The target was a thioesterase from Rhodobacterales.

Target sequence: MFHYPQKILFQHCDPAGIVFYPRYYEMLNACIEAWFDEVLGYSFAKMHGADGRGVPTVWQNAEFHAPSRHGDALGFALRVTQVGTSSLDLEVQATCDKDQRAHFTCRLVFIRKDNGRSEPWPPELRQKLLNISKEDM

Starting binder sequence: GRYSSRLSVRLEEDDDGLFPRLTMAHIEGDDEDDDEIVAEKRMPADATPAELLAGMDEVAREFFN

Co-folded model of the target and the binder:
């Protein structure tokens, strides 16, 4: 399970000092990008630039359970829940001191950017994804 | 539990192709079909990440009104 720390800054908050919901999606996007780079060894720079590929979202859900405030130290915990031929399902839980703040689920699809069509994960990458999926269960 | 809310992005298809739809809702039960939708917005098919986040800002603000 991948852990991504995020301290809540003023830029994340409304005037009352409470995190505005779309800022959680910005944090989630950063967590997923870091996971691709650090765990899979497949940075977005290489994927989008050198390879001409991408992982757009098919669907994404965020459930917000309790407010987060300026200065909170959140932990985003990411796990792989399913690996398809061209798709990847992720679950991410944002907690502060074991208190659940937000819960995300999403599906990404691996595409060729020049035509927008899905492609199978490269075999070595797919094997890494399958291994992580087993470890995350 | 506690009163909870949901902010969703879903890639949908119409006759012109795929587009993102944003939905902001109160969670009313265990099934997403039970949600009370408060705001939604259809985004252009070519919306950038920044444009998607701006759309999310819009629907989230409606939720808190």
């Amino acid at each position: 399970m991948f852990h991504y720390p995020q301290k809540i800054l003023f830029q994340h908050c409304d005037p009352a000092g409470i995190v505005f919901y779309p800022r959680y999606y910005e944090m989630l996007n950063a967590c997923i990008e870091a996971w691709f780079d650090e765990v899979l060894g497949y940075s977005f720079a290489k994927m989008h630039g050198a390879d001409g590929r991408g992982v757009p979202t098919v669907w994404q859900n965020a459930e917000f359970h309790a407010p987060s405030r300026h200065g909170d130290a959140l932990g985003f915990a990411l796990r792989v829940t399913q690996v398809g031929t061209s798709s990847l399902d992720l679950e991410v839980q944002a907690t502060c001191d074991k208190d659940q703040r937000a819960h995300f689920t999403c599906r990404l699809v691996f595409i060729r950017k020049d035509n927008g069509r899905s492609e199978p994960w490269p075999p070595e990458l797919r094997q890494k994804l399958l291994n992580i999926s087993k470890e995350d269960m | 539990g506690r009163y909870s809310s949901r902010l969703s992005v879903r890639l949908e298809e119409d006759d012109d192709g795929l587009f993102p739809r944003l939905t902001m809702a109160h969670i009313e039960g265990d099934d997403e079909d039970d949600d009370e939708i408060v705001a939604e917005k259809r985004m252009p098919a070519d919306a950038t990440p920044a444009e998607l986040l701006a759309g999310m800002d819009e629907v989230a603000r409606e939720f808190f009104n």

All structures here were modelled, so every effect on binding is a prediction rather than a measurement.

## Variant 1: R6M/D57F/F63I

After R6M/D57F/F63I, the binder was predicted to hold the target far more loosely than the starting design, which remained the template. Binder R6, on the first strand, had formed a salt bridge with target E63, and D57, on the helix, another with target R23. Binder F63 had rested against target Y21. The variant could not be placed reliably on the target. Losing the charge pairs was a plausible cause, though no change was tested alone.

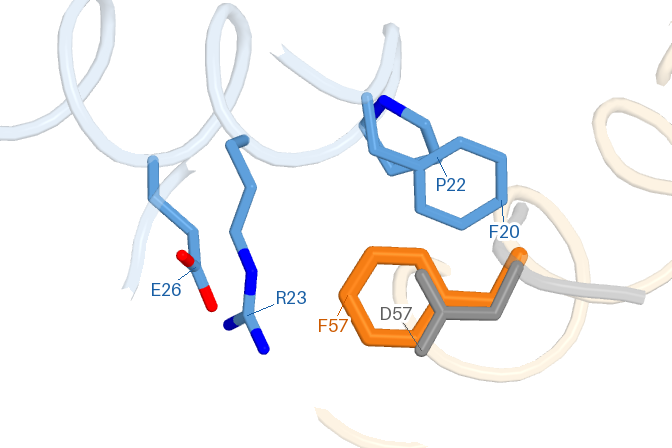
D57F near target F20, P22, R23 and E26, with the old side chain gray, the new one orange and target residues blue. In every panel, a dashed line is a polar contact in that particular model; the description keeps to bonds found in a majority of the models.

## Variant 2: L52I/L53S

With L52I/L53S, recognition of the target was expected to deteriorate sharply. Both positions lay on the binder's helix, where L53 had leaned on target E26 and L52 had made no lasting contact. No dependable complex emerged. Serine offers little nonpolar surface, and both new residues favor helices less than leucine does, so the helix itself may have suffered.

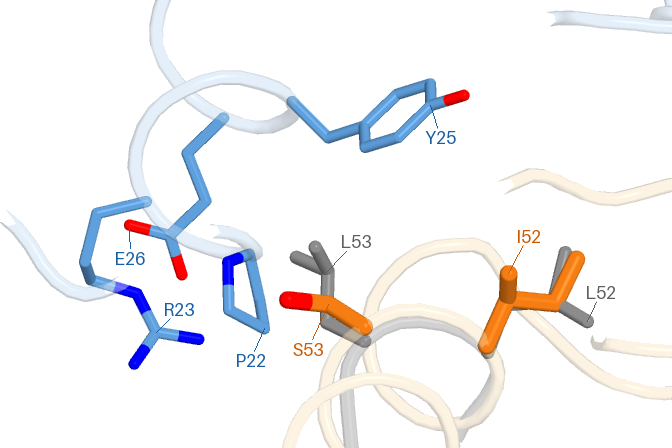
L53S and L52I, overlaid on the template's pose, near target P22, R23, Y25 and E26.

## Variant 3: S5M/R10L/M24I

S5M/R10L/M24I was predicted to compromise binding severely. Binder S5 had hydrogen-bonded to target Y21, which M24 also touched from the second strand, while binder R10 had lain against target W59. Methionine at position 5 removed the hydroxyl and added length, which may have crowded Y21, but the binding mode was too uncertain to tell.

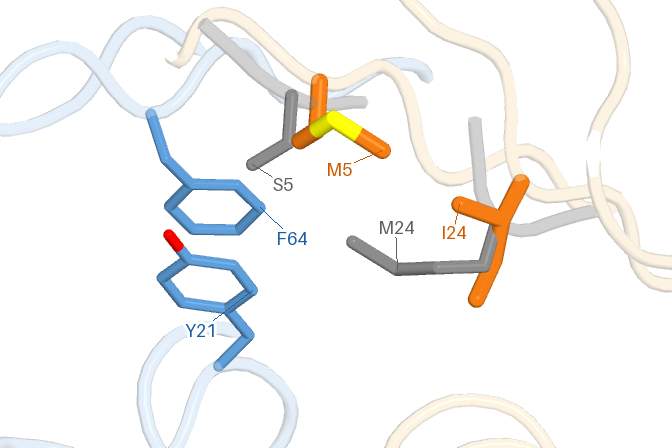
S5M and M24I beside target Y21 and F64.

## Variant 4: L7Y/D57T

After L7Y/D57T, the modelled grip was much looser than the template's. Binder L7 had sat among target Y21, P22, Y25 and F64, while its backbone hydrogen-bonded to target Y25 and A62. The variant found no convincing placement. Tyrosine may have fitted this nonpolar pocket poorly, and threonine could not supply the charge that had paired with target R23.

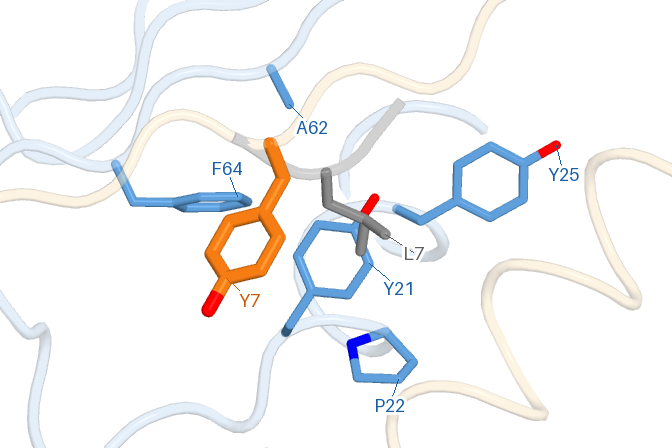
L7Y among target Y21, P22, Y25, A62 and F64.

## Variant 5: L7M/L11V/D57N

With L7M/L11V/D57N, predicted recognition fell steeply. Binder L11 had touched target V58 and paired with its backbone. Each change looked conservative, yet the complex could no longer be modelled with confidence. Methionine lacks leucine's branched shape, valine has a shorter reach, and asparagine resembles aspartate without its charge, so small losses may have added up.

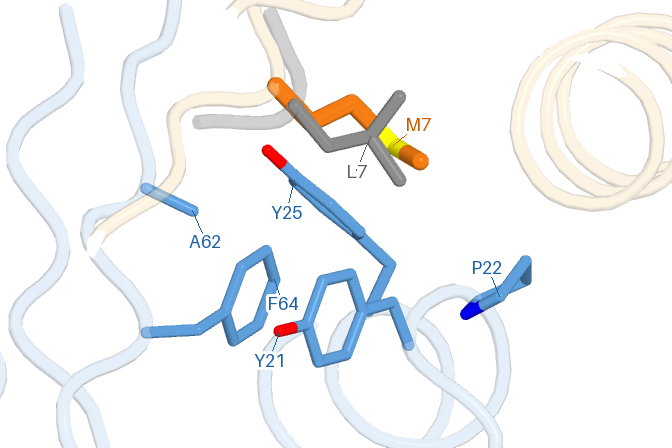
L7M among target Y21, P22, Y25, A62 and F64.

## Variant 6: S4R/V9T

S4R/V9T was expected to impair binding greatly. Binder S4, in the loop before the first strand, had only grazed target F64 and H65. Binder V9 had paired with the backbone of target Q60 and rested against that residue. No trustworthy arrangement was found, and the old contacts did not explain so large a loss, since threonine is close to valine in shape.

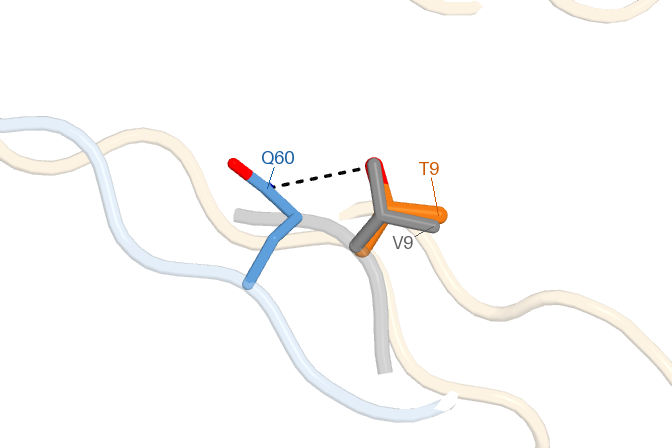
V9T beside target Q60.

## Variant 7: L11V/D57L/F64I

After L11V/D57L/F64I, the binder was predicted to hold on far more weakly. The changes shortened the side chain at target V58, removed the charge facing target R23 and replaced the binder ring that had touched target Y21. The variant's position was unresolved. Every replacement of D57 so far had accompanied a large loss, suggesting that its salt bridge mattered, although other changes were always present.

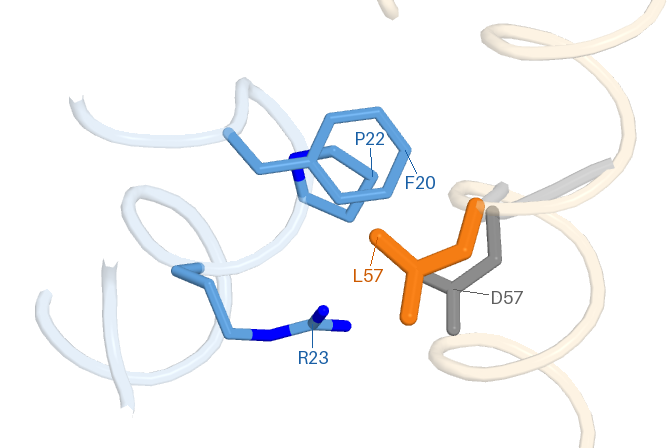
D57L, overlaid on the template's pose, near target F20, P22 and R23.

## Variant 8: S4I/L11A

With S4I/L11A, recognition was computed to worsen markedly. Binder I4 settled against target H65, which serine had only brushed, but A11 scarcely reached target V58 and the backbone pairing there was gone. Binder S8 also traded its hydrogen bond to target N61 for simple contact. Loosening along the strand may have outweighed the gain in the loop.

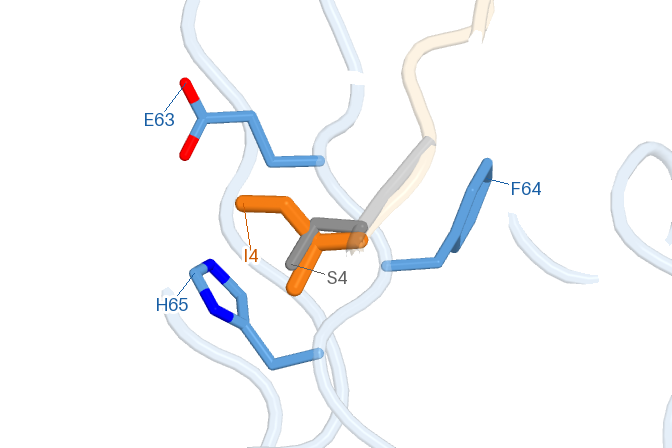
S4I near target E63, F64 and H65.

## Variant 9: V9Q/F64L

V9Q/F64L was predicted to improve binding greatly, and this variant became the template. Binder Q9 kept the backbone pairing and contact with target Q60 and added a further hydrogen bond to it. Glutamine's amide can both donate and accept such bonds, which suits a glutamine partner. Near the binder's C-terminus, L64 touched target F20 as well as Y21, whereas phenylalanine had touched only Y21. Either change, or both, could have produced the gain.

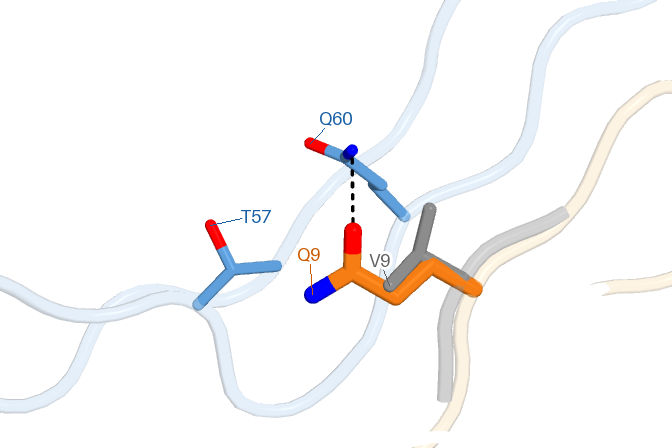
V9Q near target T57 and Q60.

## Variant 10: S4V/S5V/T23V

After S4V/S5V/T23V, the binder was predicted to hold the target more tightly than the template did, and these changes were carried forward. Binder V5 gave up serine's hydrogen bond to target Y21 but nestled against the rings of target Y21 and F64, keeping its backbone pairing with the latter. Valine is compact and favors strands, which may have suited this spot. Binder V4 only skimmed the target, and V23 made no persistent contact.

Elsewhere, binder M56 gained contact with target Q60, while binder L7 and R10 lost touch with target Y21 and W59, respectively. Binder L11 lost its backbone bond to target V58, so that pairing was apparently dispensable here.

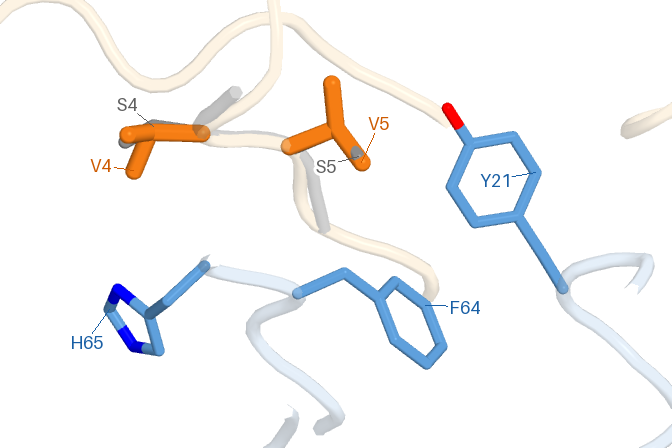
S5V and S4V near target Y21, F64 and H65.

## Variant 11: V5L/I27E/D57N

With V5L/I27E/D57N, recognition was expected to decline drastically, and no reliable complex formed in the modelling. Leucine may have been too long for the space binder V5 had filled. Binder I27, in a loop, had touched target E63, so a glutamate there risked repulsion between like charges. D57N again removed the charge opposite target R23.

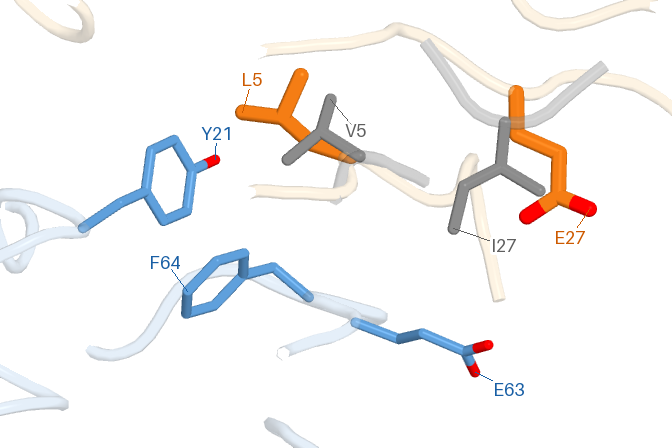
V5L and I27E near target Y21, E63 and F64.

## Variant 12: A60Q/L64F

A60Q/L64F was predicted to weaken binding substantially. Binder A60 had fitted against target F20 and P22, where a long, polar glutamine probably lacked room. L64F restored the starting residue in place of a leucine that had reached target F20 and Y21. The variant had no well-defined placement, and because the starting design had accommodated that phenylalanine, A60Q was the likelier cause.

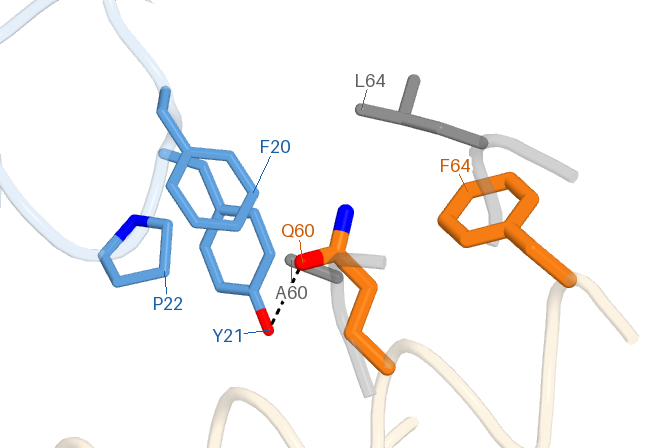
A60Q and L64F beside target F20, Y21 and P22.

## Variant 13: L11F/M56E

After L11F/M56E, the predicted hold was far looser, with no clear docking position. Binder M56 had extended from the helix onto target P22, Y25 and Q60. Glutamate would put a charge against a largely nonpolar patch, at a likely cost in shedding water. The larger ring at binder position 11, beside target V58, could also have contributed.

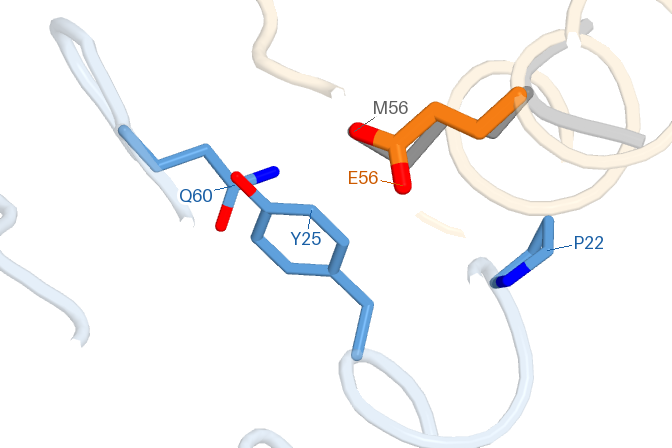
M56E, overlaid on the template's pose, near target P22, Y25 and Q60.

## Variant 14: L7K/S8L/M24K

With L7K/S8L/M24K, modelled recognition deteriorated severely. Binder L7 had contacted target P22, Y25 and F64, and binder M24 target Y21, so both lysines brought charge to nonpolar contacts. Leucine also replaced the small binder serine next to polar target N61. The variant could not be positioned with confidence, plausibly because of these mismatches.

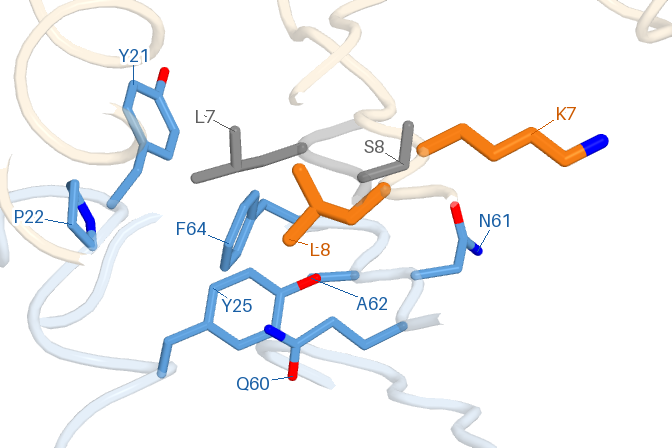
L7K and S8L, overlaid on the template's pose, near target Y21, P22, Y25, N61 and F64.

## Variant 15: V4S/V5T

V4S/V5T was predicted to leave binding about the same, and the template was kept. Binder S4 brushed target F64 and H65 as valine had. Binder T5 preserved the contacts with target Y21 and F64 and the backbone pairing, suggesting that a small, branched shape mattered more than being strictly nonpolar. Binder M56 lost contact with target Q60, and binder L64 with target Y21, at no evident net cost.

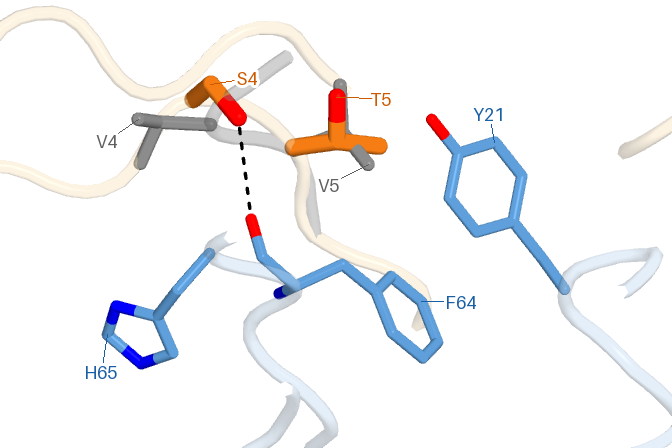
V5T and V4S near target Y21, F64 and H65.

## Variant 16: L7F/L64P

After L7F/L64P, the binder was expected to hold on much less tightly. Binder F7 kept its backbone hydrogen bonds and touched target Y25, but lost leucine's contacts with target P22 and F64. Binder P64 no longer engaged target F20 or Y21, and M56 drew away from target Q60. The strand pairing at position 7 thus survived, and the loss more likely came from poorer side-chain fit.

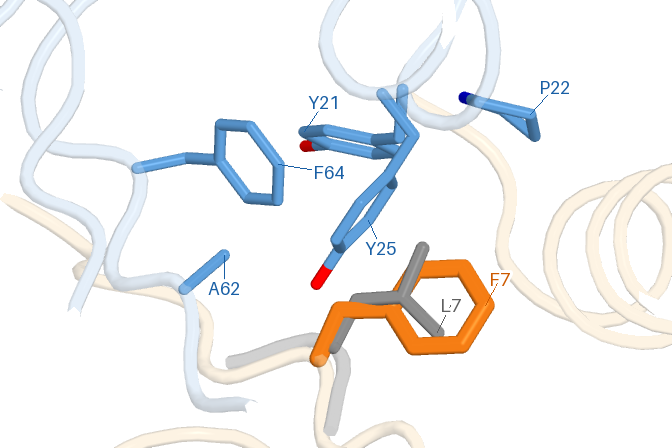
L7F among target Y21, P22, Y25, A62 and F64.

## Variant 17: L7Y/M56Q

With L7Y/M56Q, recognition was predicted to drop considerably. Binder Y7 retained contact with target Y25 and backbone pairing with A62, but lost target P22 and F64 and the hydrogen bond to Y25. Binder Q56 touched only target Y25, and Q9 lost its extra hydrogen bond and side-chain contact with target Q60. Neither new residue reached target P22, suggesting that leucine and methionine covered this patch better than a rigid ring and a polar amide.

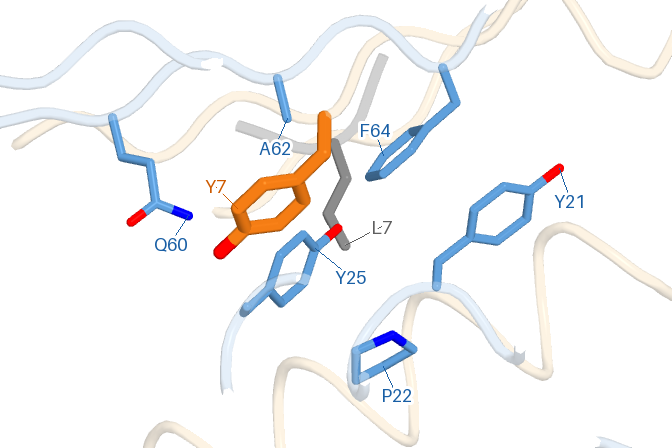
L7Y near target Y21, P22, Y25, Q60, A62 and F64.

## Variant 18: Y3E/L64I

Y3E/L64I was predicted to improve binding, and the variant became the template. Binder Y3 had lain along target H65, A66 and P67, whereas E3 only grazed target F64. Binder I64 kept contact with target F20 but not Y21. Binder M56, D57 and R61 also lost contacts with target Q60, P22 and F20, respectively.

In exchange, the binder's terminal N65 hydrogen-bonded to target D14 through both backbone and side chain. Isoleucine may have repositioned the tail to allow this, though its effect was not separated from Y3E. Its presence here also suggested that it had not been the main problem in variant 7.

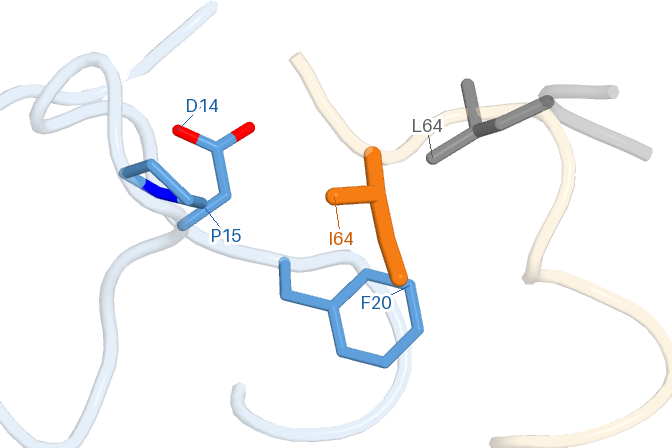
L64I near target D14, P15 and F20, with the old binder overlaid on the new pose.

## Variant 19: S8K/M24Y/A60L

After S8K/M24Y/A60L, the computed hold was far weaker than the template's, and no credible complex was found. All the changes added bulk: at binder S8 beside target N61, at M24 against target Y21, and at A60 against target F20 and P22. Both polar glutamine and nonpolar leucine at position 60 had now accompanied large losses, which pointed tentatively to size as the constraint.

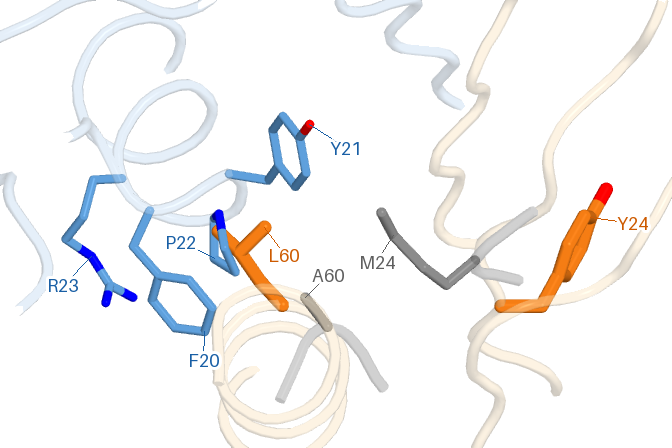
A60L and M24Y, overlaid on the template's pose, near target F20, Y21, P22 and R23.

## What the predictions favored

The best design was variant 18, which carried Y3E/S4V/S5V/V9Q/T23V/F64I relative to the start. It was predicted to bind far better than the starting design, with a confidently modelled interface.

Final binder sequence: GREVVRLSQRLEEDDDGLFPRLVMAHIEGDDEDDDEIVAEKRMPADATPAELLAGMDEVAREFIN

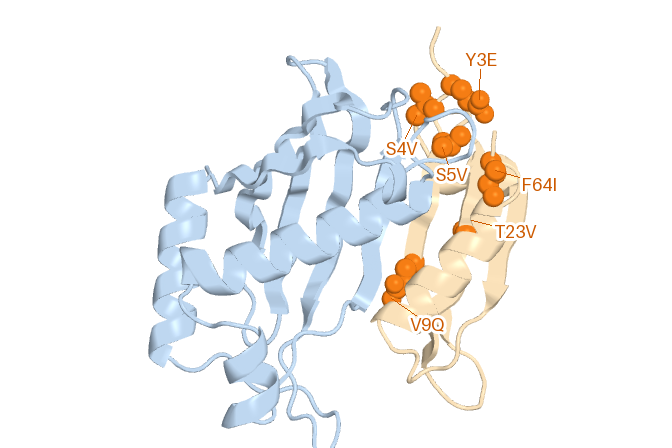
The final complex, with the target pale blue, the binder pale orange and side chains that differ from the start as orange spheres.

The predictions favored a binder strand paired with the target's strand, with binder positions 5, 7 and 9 bonded to the backbone of target F64, A62 and Q60. Position 5 suited a small, branched valine or threonine. Position 7 suited leucine, fitting among target Y21, P22, Y25 and F64, and position 9 suited glutamine, hydrogen-bonding to target Q60. Binder R6 supplied a positive charge for target E63.

On the binder's helix, the favored residues were nonpolar L53 and M56 over the target's P22, Y25 and E26 patch, negative D57 opposite target R23, and small A60 against target F20 and P22. Binder M24 and F63 covered target Y21. At the tail, leucine or isoleucine at position 64 met target F20, and in the best design polar N65 bonded to target D14 and A16.

The predictions argued against long side chains at binder position 5, rings or charge at 7, polar residues at 56, loss of the charge at 57, bulk at 60 and proline at 64. Because every variant combined changes, each of these preferences remained an inference.